Nanobody mutations at the surface of a Papaver AB hydrolase-1 domain-containing protein

The nanobody covered a surface of helices and loops on this Papaver protein, where aromatic and aliphatic side chains lay among charged ones. All structures and effects on binding described here were computed, not measured.

Target sequence: MEFMEYSVPSSISIKQEEKVILVGHSLGGLVISKAMETFPEKISVAVFLTAFMPNALQEIKYPDIFKEGSRGDSIYTYGQGTKGASTNFMFGPRYISSNLYDLSSPEDLALASMLARPIRIFSADDMSKQMTMSKQKYESVKRVYIIAELDKGIPKDFQRWVIEKDSVDDVKENAGSDHMVMMSRPQELFACLQEIAGGA

Starting nanobody: QVQLVESGGGLVQAGGSLRLSCAASRSDSSLWYMGWYRQAPGKQRELVADISRLGSTNYADSVKGRFTIARDNAKNTAYLQMNSLKPEDTAVYYCNARRLLSFGEGLWGQGTQVTVSS

Predicted structure:
């Protein structure tokens, strides 16, 4: 519960016939993956929107994504004794504008900068335990990946690598979208989600 | 902290070849891109080539067909094979590595001089 409570609020649910469609955006892919392992019977399809998935983290450890010493304007704050064990991370304003919202409106960028919240960086051991997925639960849920084609935060070839490591039931591509697909290409995203919901 | 250790530069005649190497001081799978930029005196630093952890490559137009970038993930090392060198290729070549989600300036090597004499 702590991981899901403090993770990214980039997950949504769409009710369909006593089951839901879960959408995980970016780091929210890990949140919905935990939900798939916990409540697979309540989920008709899980949609990964330019997102991380559990098996990719077998090679790229979660805290290594945010490792101290990376350049840029992002901010790290330490909540426990050893670095990387329980660290908070905040994207800086230049990173947000150039890598996450670079194709979004200035108004959406300004709002995002005002509402940005820290991301908790769990230890590799804690994340590995949380991302232990089973064939009977996690893999029993239909998984669709939506690629954000122009994402500068999570590049397209990394998205393809995530798909390769975790296998998915379907792959859809959103041309012309930055990391914030719901801001930069909302109508195309809506059409993709309608198609997914129709076949669920 | 990860450091980038560069080698392989030097002086070469036009038409010759050089191979640059760049090794990360420790394994770090989050270093998604590795590559080289170059800077001639009085000019801006420019991308020469980079390669993702999956082997996806990107080359500057001025070097396409002459330079080849490769990466050995087991050795945390990237290689730039530079063939058919021209005097215009003379520059300091800087190894660069960029992490996923932290694409600011990334990590930089100290630079390797490449000089191509006519």
């Amino acid at each position: 519960m702590e991981f899901m409570e403090y993770s990214v609020p980039s997950s949504i649910s769409i009710k369909q016939e006593e089951k839901v469609i879960l959408v995980g955006h970016s780091l929210g892919g890990l949140v919905i993956s935990k939900a798939m392992e916990t409540f697979p019977e309540k989920i008709s399809v899980a949609v990964f929107l330019t997102a991380f998935m559990p098996n990719a983290l077998q090679e790229i450890k979660y805290p290594d994504i945010f490792k101290e010493g990376s350049r840029g304007d992002s901010i790290y704050t330490y909540g426990q004794g050893t670095k990387g064990a329980s660290t908070n991370f905040m994207f800086g304003p230049r990173y947000i504008s150039s890598n996450l919202y670079d194709l979004s409106s200035p108004e959406d960028l300004a709002l995002a900068s005002m509402l940005a919240r820290p991301i908790r960086i769990f230890s590799a051991d804690d994340m590995s335990k949380q991302m232990t997925m089973s064939k009977q639960k996690y893999e029993s849920v239909k998984r669709v990946y939506i690629i954000a084609e122009l994402d500068k935060g999570i590049p397209k070839d990394f998205q393809r690598w995530v798909i390769e490591k975790d296998s998915v039931d379907d792959v859809k591509e959103n041309a012309g979208s930055d990391h914030m697909v719901m801001m930069s290409r909302p109508q195309e995203l809506f059409a993709c989600l309608q198609e997914i919901a129709g076949g669920a | 902290q990860v450091q980038l250790v560069e080698s392989g530069g030097g002086l070469v005649q036009a038409g010759g070849s050089l191979r640059l190497s760049c090794a990360a001081s420790r394994s770090d799978s989050s270093l998604w891109y590795m590559g080289w930029y170059r800077q001639a005196p009085g000019k801006q630093r420019e991308l020469v080539a980079d390669i993702s952890r999956l082997g996806s490559t990107n080359y500057a137009d001025s070097v396409k067909g002459r330079f080849t970038i490769a990466r050995d993930n087991a050795k945390n090392t990237a290689y730039l094979q530079m063939n058919s060198l021209k005097p215009e290729d003379t520059a300091v070549y800087y190894c660069n590595a960029r992490r996923l989600l932290s694409f600011g300036e990334g990590l930089w090597g100290q630079g390797t001089q490449v000089t191509v004499s006519s």

Numbering runs sequentially along each chain, without an antibody scheme. Residues belong to the nanobody unless assigned to the target.

1. The first candidate was W32->F/G106->Q. In CDR1, W32 lay against target I60, D157, F158 and W161 and hydrogen-bonded to that aspartate; G106 in CDR3 had no stable contact. Predicted binding was reduced, and the complex could not be modelled reliably. Phenylalanine lacks the indole's hydrogen-bond donor, although either mutation could have been responsible.

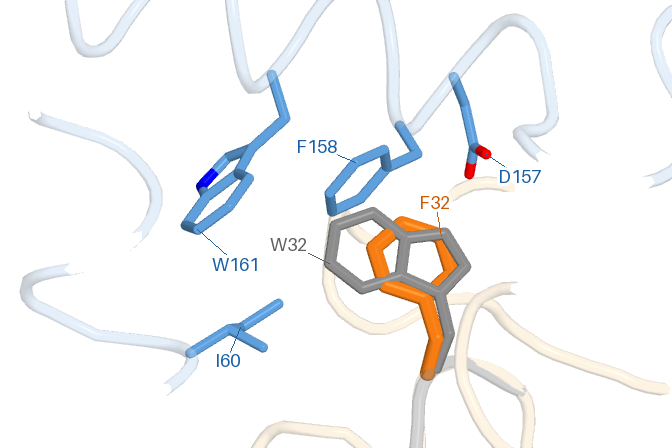
W32->F overlaid on the earlier pose by target I60, D157, F158 and W161, with the old side chain gray, the new orange and the target blue. Each close-up shows one of several predicted models, with close polar atoms joined by dashes; only those that persist from model to model count as bonds in the text.

2. L107->Y replaced a CDR3 leucine that only grazed target G69. Predicted binding was essentially unchanged, and the starting design was kept. The ring rested on that glycine, but S29 lost contact with target I60, perhaps offsetting the gain.

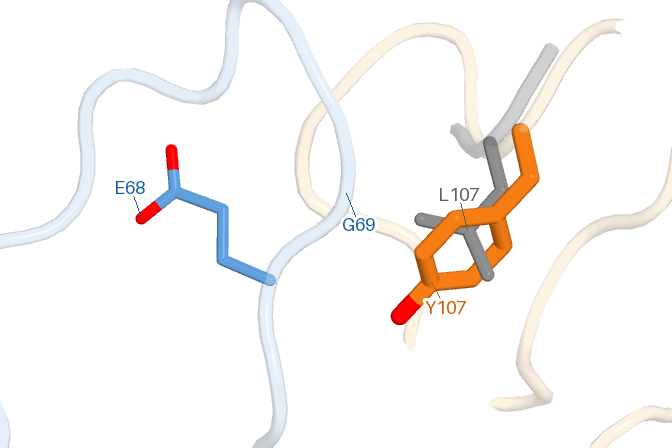
L107->Y beside target E68 and G69.

3. S52->P/F103->L altered a CDR2 serine hydrogen-bonded to target D157 and a CDR3 ring resting on target Y95. The pair reduced predicted binding and left the docking uncertain. Loss of the hydroxyl, proline's backbone constraint or loss of aromatic packing could each explain this.

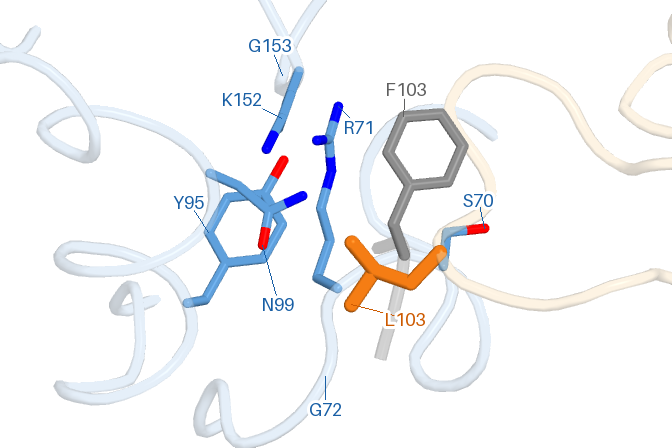
F103->L near target Y95, N99, K152 and G153.

4. F103->W alone enlarged the ring that met target Y95. Predicted binding was reduced, with no dependable model of the complex. The indole may have fitted poorly in this version of the interface.

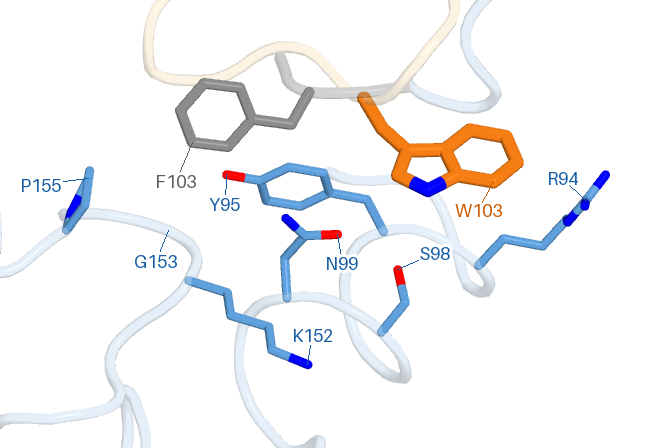
F103->W near target R94, Y95, S98 and N99.

5. In L54->V/L107->Y, the original leucines contacted target W161 from CDR2 and brushed target G69, respectively. Predicted binding improved greatly, making this the best design so far. V54 still met the target tryptophan, while Y107 covered target G69 and hydrogen-bonded to the backbone of target E68. Since the tyrosine alone had been neutral, the gain probably required the shorter valine, by itself or in combination.

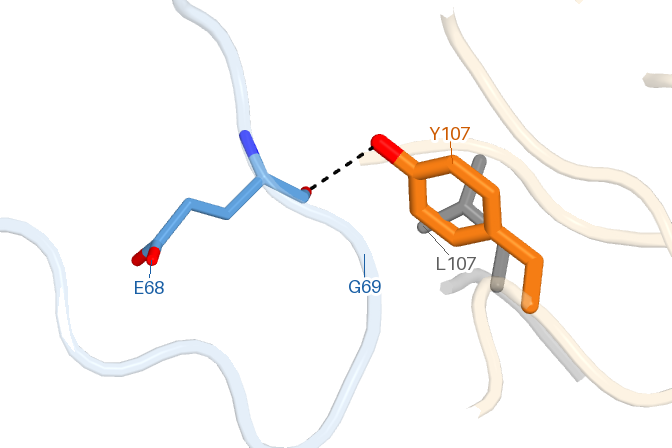
L107->Y with target E68 and G69.

6. S29->D/G106->K changed a CDR1 serine touching target I60 and a glycine whose backbone now hydrogen-bonded to target S70. Predicted binding was sharply reduced. D29 scarcely reached target E59 and I60, K106 held no contact, and Y33 lost its hydrogen bond to target D157. Repulsion from target E59, or lysine disturbing the close backbone approach, may have contributed.

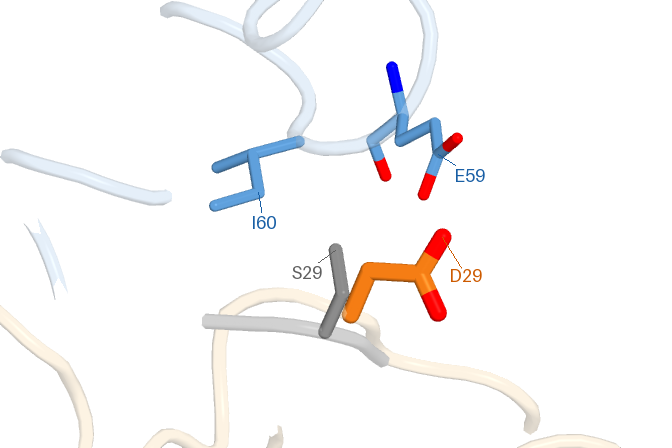
S29->D near target E59 and I60.

7. W32->F, on its own, replaced the indole that hydrogen-bonded to target D157 and nestled against target F158 and W161. A large reduction in predicted binding followed, and no trustworthy complex emerged. Aromaticity was evidently insufficient: the site probably needed tryptophan's breadth, its NH group or both.

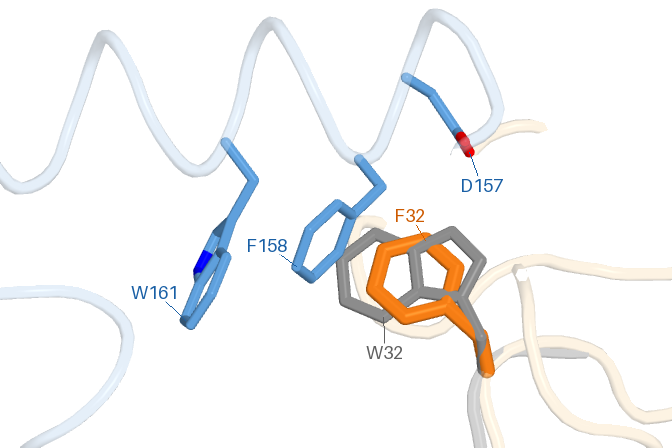
W32->F overlaid on the earlier pose by target D157, F158 and W161.

8. L100->R/Y107->L removed a CDR3 leucine contacting target F158 and the tyrosine beside target E68 and G69. Predicted binding was greatly reduced, leaving the nanobody's placement unresolved. A charge in a hydrophobic patch was plausibly costly, but its effect was not separated from the reversion.

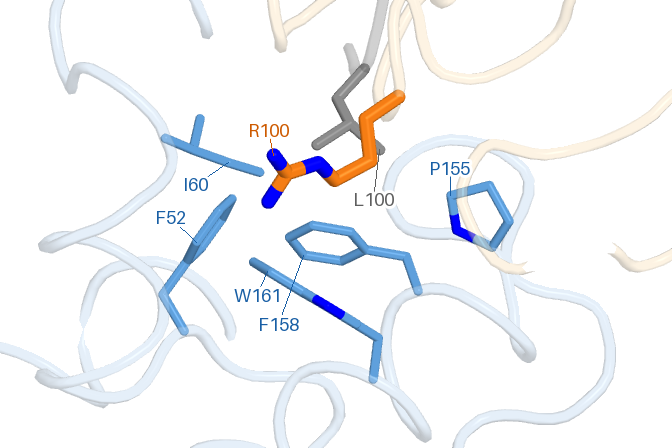
L100->R overlaid on the earlier pose among target F52, I60, P155, F158 and W161.

9. F103->W/Y107->V exchanged one ring lying along target R94, Y95 and S98 and another engaging target E68 and G69. Predicted binding showed little change, and neither mutation was retained. W103 additionally reached target N99, whereas V107 only skimmed target S70. Tryptophan was thus tolerated here, unlike in candidate 4, and tyrosine seemed dispensable, although opposing effects may have cancelled.

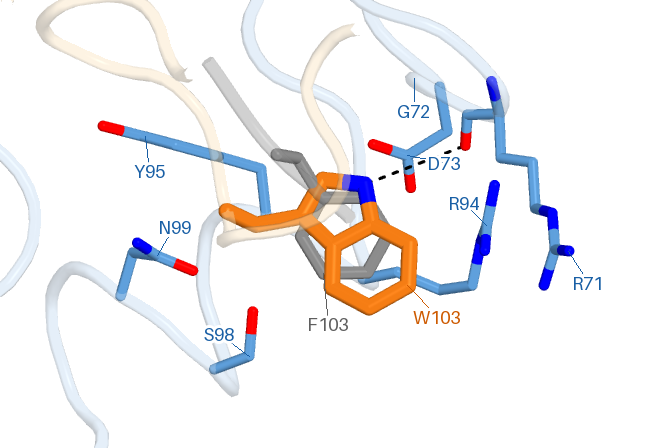
F103->W near target R94, Y95, S98 and N99.

10. L100->Q/G106->L substituted the leucine against target F158 and the glycine bonded to target S70. The result was much reduced predicted binding, without a credible docked structure. Glutamine may have been too polar for the patch, or leucine too bulky for the backbone contact.

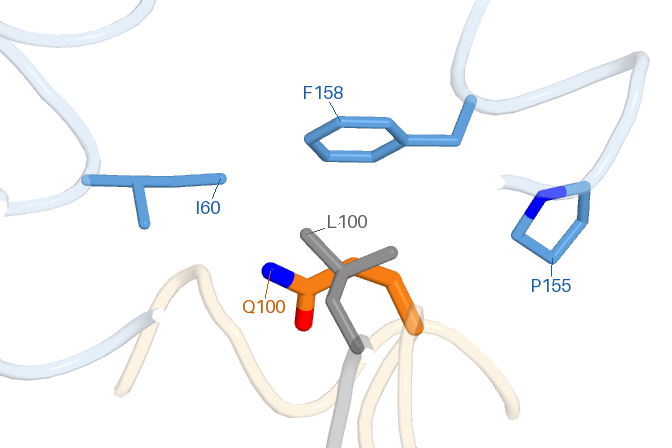
L100->Q near target I60, P155 and F158.

11. S56->L/R98->E changed a CDR2 serine at the fringe of target D157 and a CDR3 arginine without a persistent contact. Predicted binding improved, and this became the best design so far. L56 leaned on target D157, while E98 stayed clear of the target. R53 gained a salt bridge to target E59 and S27 a backbone hydrogen bond to target K67; E105 lost its salt bridge to target R71, and Y107 left target E68 and G69. Added packing or an indirect loop adjustment could have been responsible.

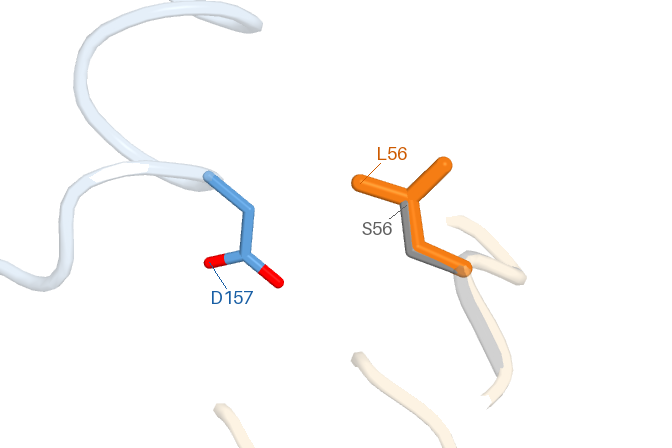
S56->L beside target D157, with the old binder overlaid on the new pose.

12. Y33->R/R99->H involved a CDR1 tyrosine that covered target P155 and hydrogen-bonded to target D157, and a CDR3 arginine bonded to the target backbone at D64, K67 and G69. Predicted binding was strongly reduced. The nanobody shifted, R33 formed a salt bridge with target D157, and H99 merely touched target K67 and E68. The new charge pair apparently could not replace the lost ring packing and hydrogen bonds.

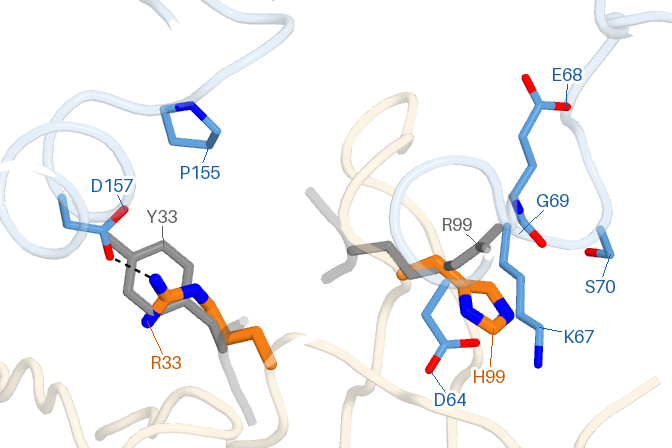
R99->H and Y33->R with target D64, K67, E68, G69, S70, P155 and D157.

13. Y33->N/Y107->H replaced the tyrosine at target P155 and D157 and the one now hydrogen-bonded to target S70. Together they markedly reduced predicted binding. N33 made no lasting contact, and H107 hardly reached target E68. The smaller side chains probably fell short of their former partners, though neither was tested alone.

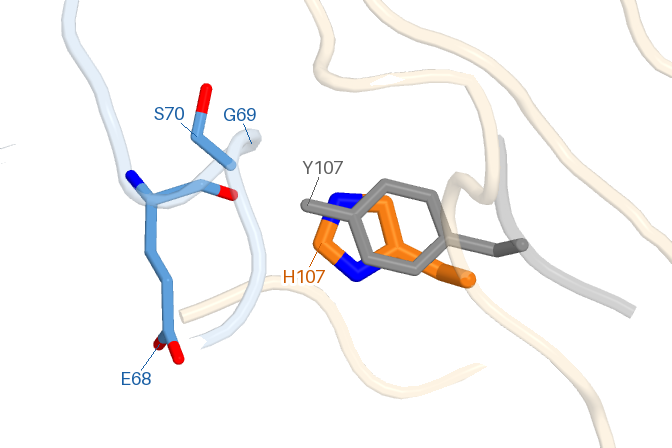
Y107->H near target E68, G69 and S70.

14. L31->I altered a CDR1 residue with no regular target contact. Predicted binding improved, and the mutation joined the best design so far. I31 also stayed off the target, but W32 traded packing against target I60 for target D157, V54 left target E59, and the F103 backbone gained a hydrogen bond to target N99. With no direct contact to explain the gain, the β-branched side chain may have acted through loop shape.

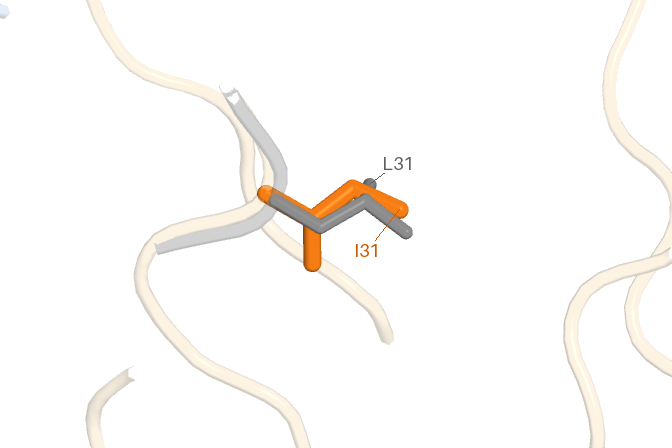
Close-up of L31->I, with no target residue near enough to be drawn.

15. S30->D/L100->I changed a CDR1 serine hydrogen-bonded to the backbone of target D64 and the leucine set among target F52, I60 and F158. Predicted binding was severely reduced, and the model gave no reliable arrangement. The aspartate may have been repelled by target D64, or isoleucine's branching may have fitted the patch badly.

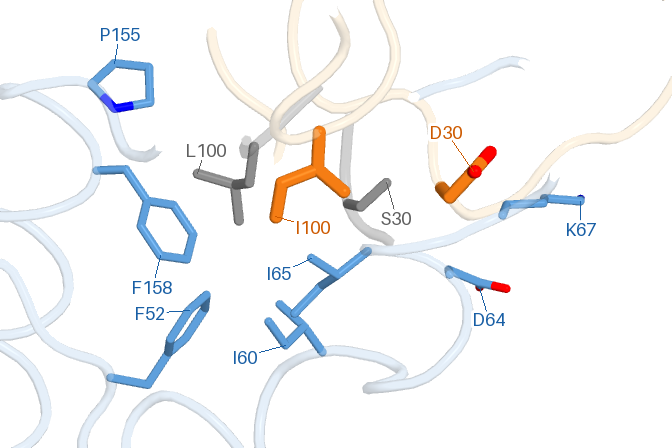
L100->I and S30->D near target F52, I60, D64, I65, K67 and F158.

Candidate 14 was the best overall, carrying L31->I/L54->V/S56->L/R98->E/L107->Y. Its interface was modelled with confidence, and its predicted binding was greatly improved over the start.

Final nanobody: QVQLVESGGGLVQAGGSLRLSCAASRSDSSIWYMGWYRQAPGKQRELVADISRVGLTNYADSVKGRFTIARDNAKNTAYLQMNSLKPEDTAVYYCNAERLLSFGEGYWGQGTQVTVSS

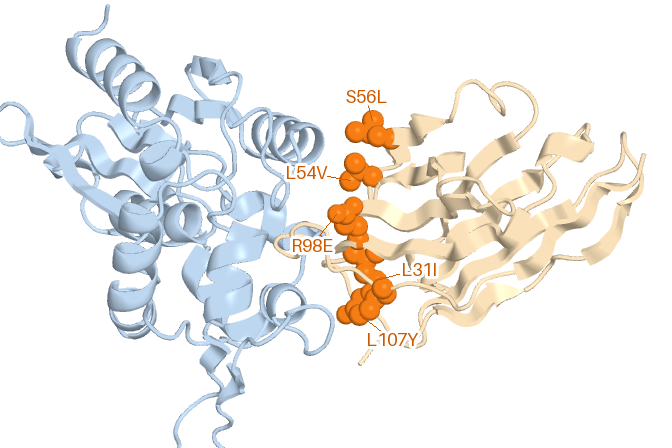
The final complex, with the target pale blue, the nanobody pale orange and the mutated side chains as orange spheres.

The predictions favored hydrophobic packing bordered by hydrogen bonds. The clearest requirement was tryptophan at position 32, against target D157, F158 and W161. Evidence from paired mutations also supported Y33 over target P155 and D157, L100 among target F52, I60 and F158, and the long hydrogen-bond donor R99 along the target backbone from D64 to G69. L101 and aromatic F103 extended the interface around target Y95 and G153.

At the margins, the favored design had compact aliphatic side chains at 31 and 54, L56 together with E98, and a seemingly less critical tyrosine at 107. The predictions argued against phenylalanine at 32 and, less conclusively because the mutations came in pairs, against acidic residues at 29 and 30, proline at 52, polar or β-branched residues at 100, and bulky replacements for G106.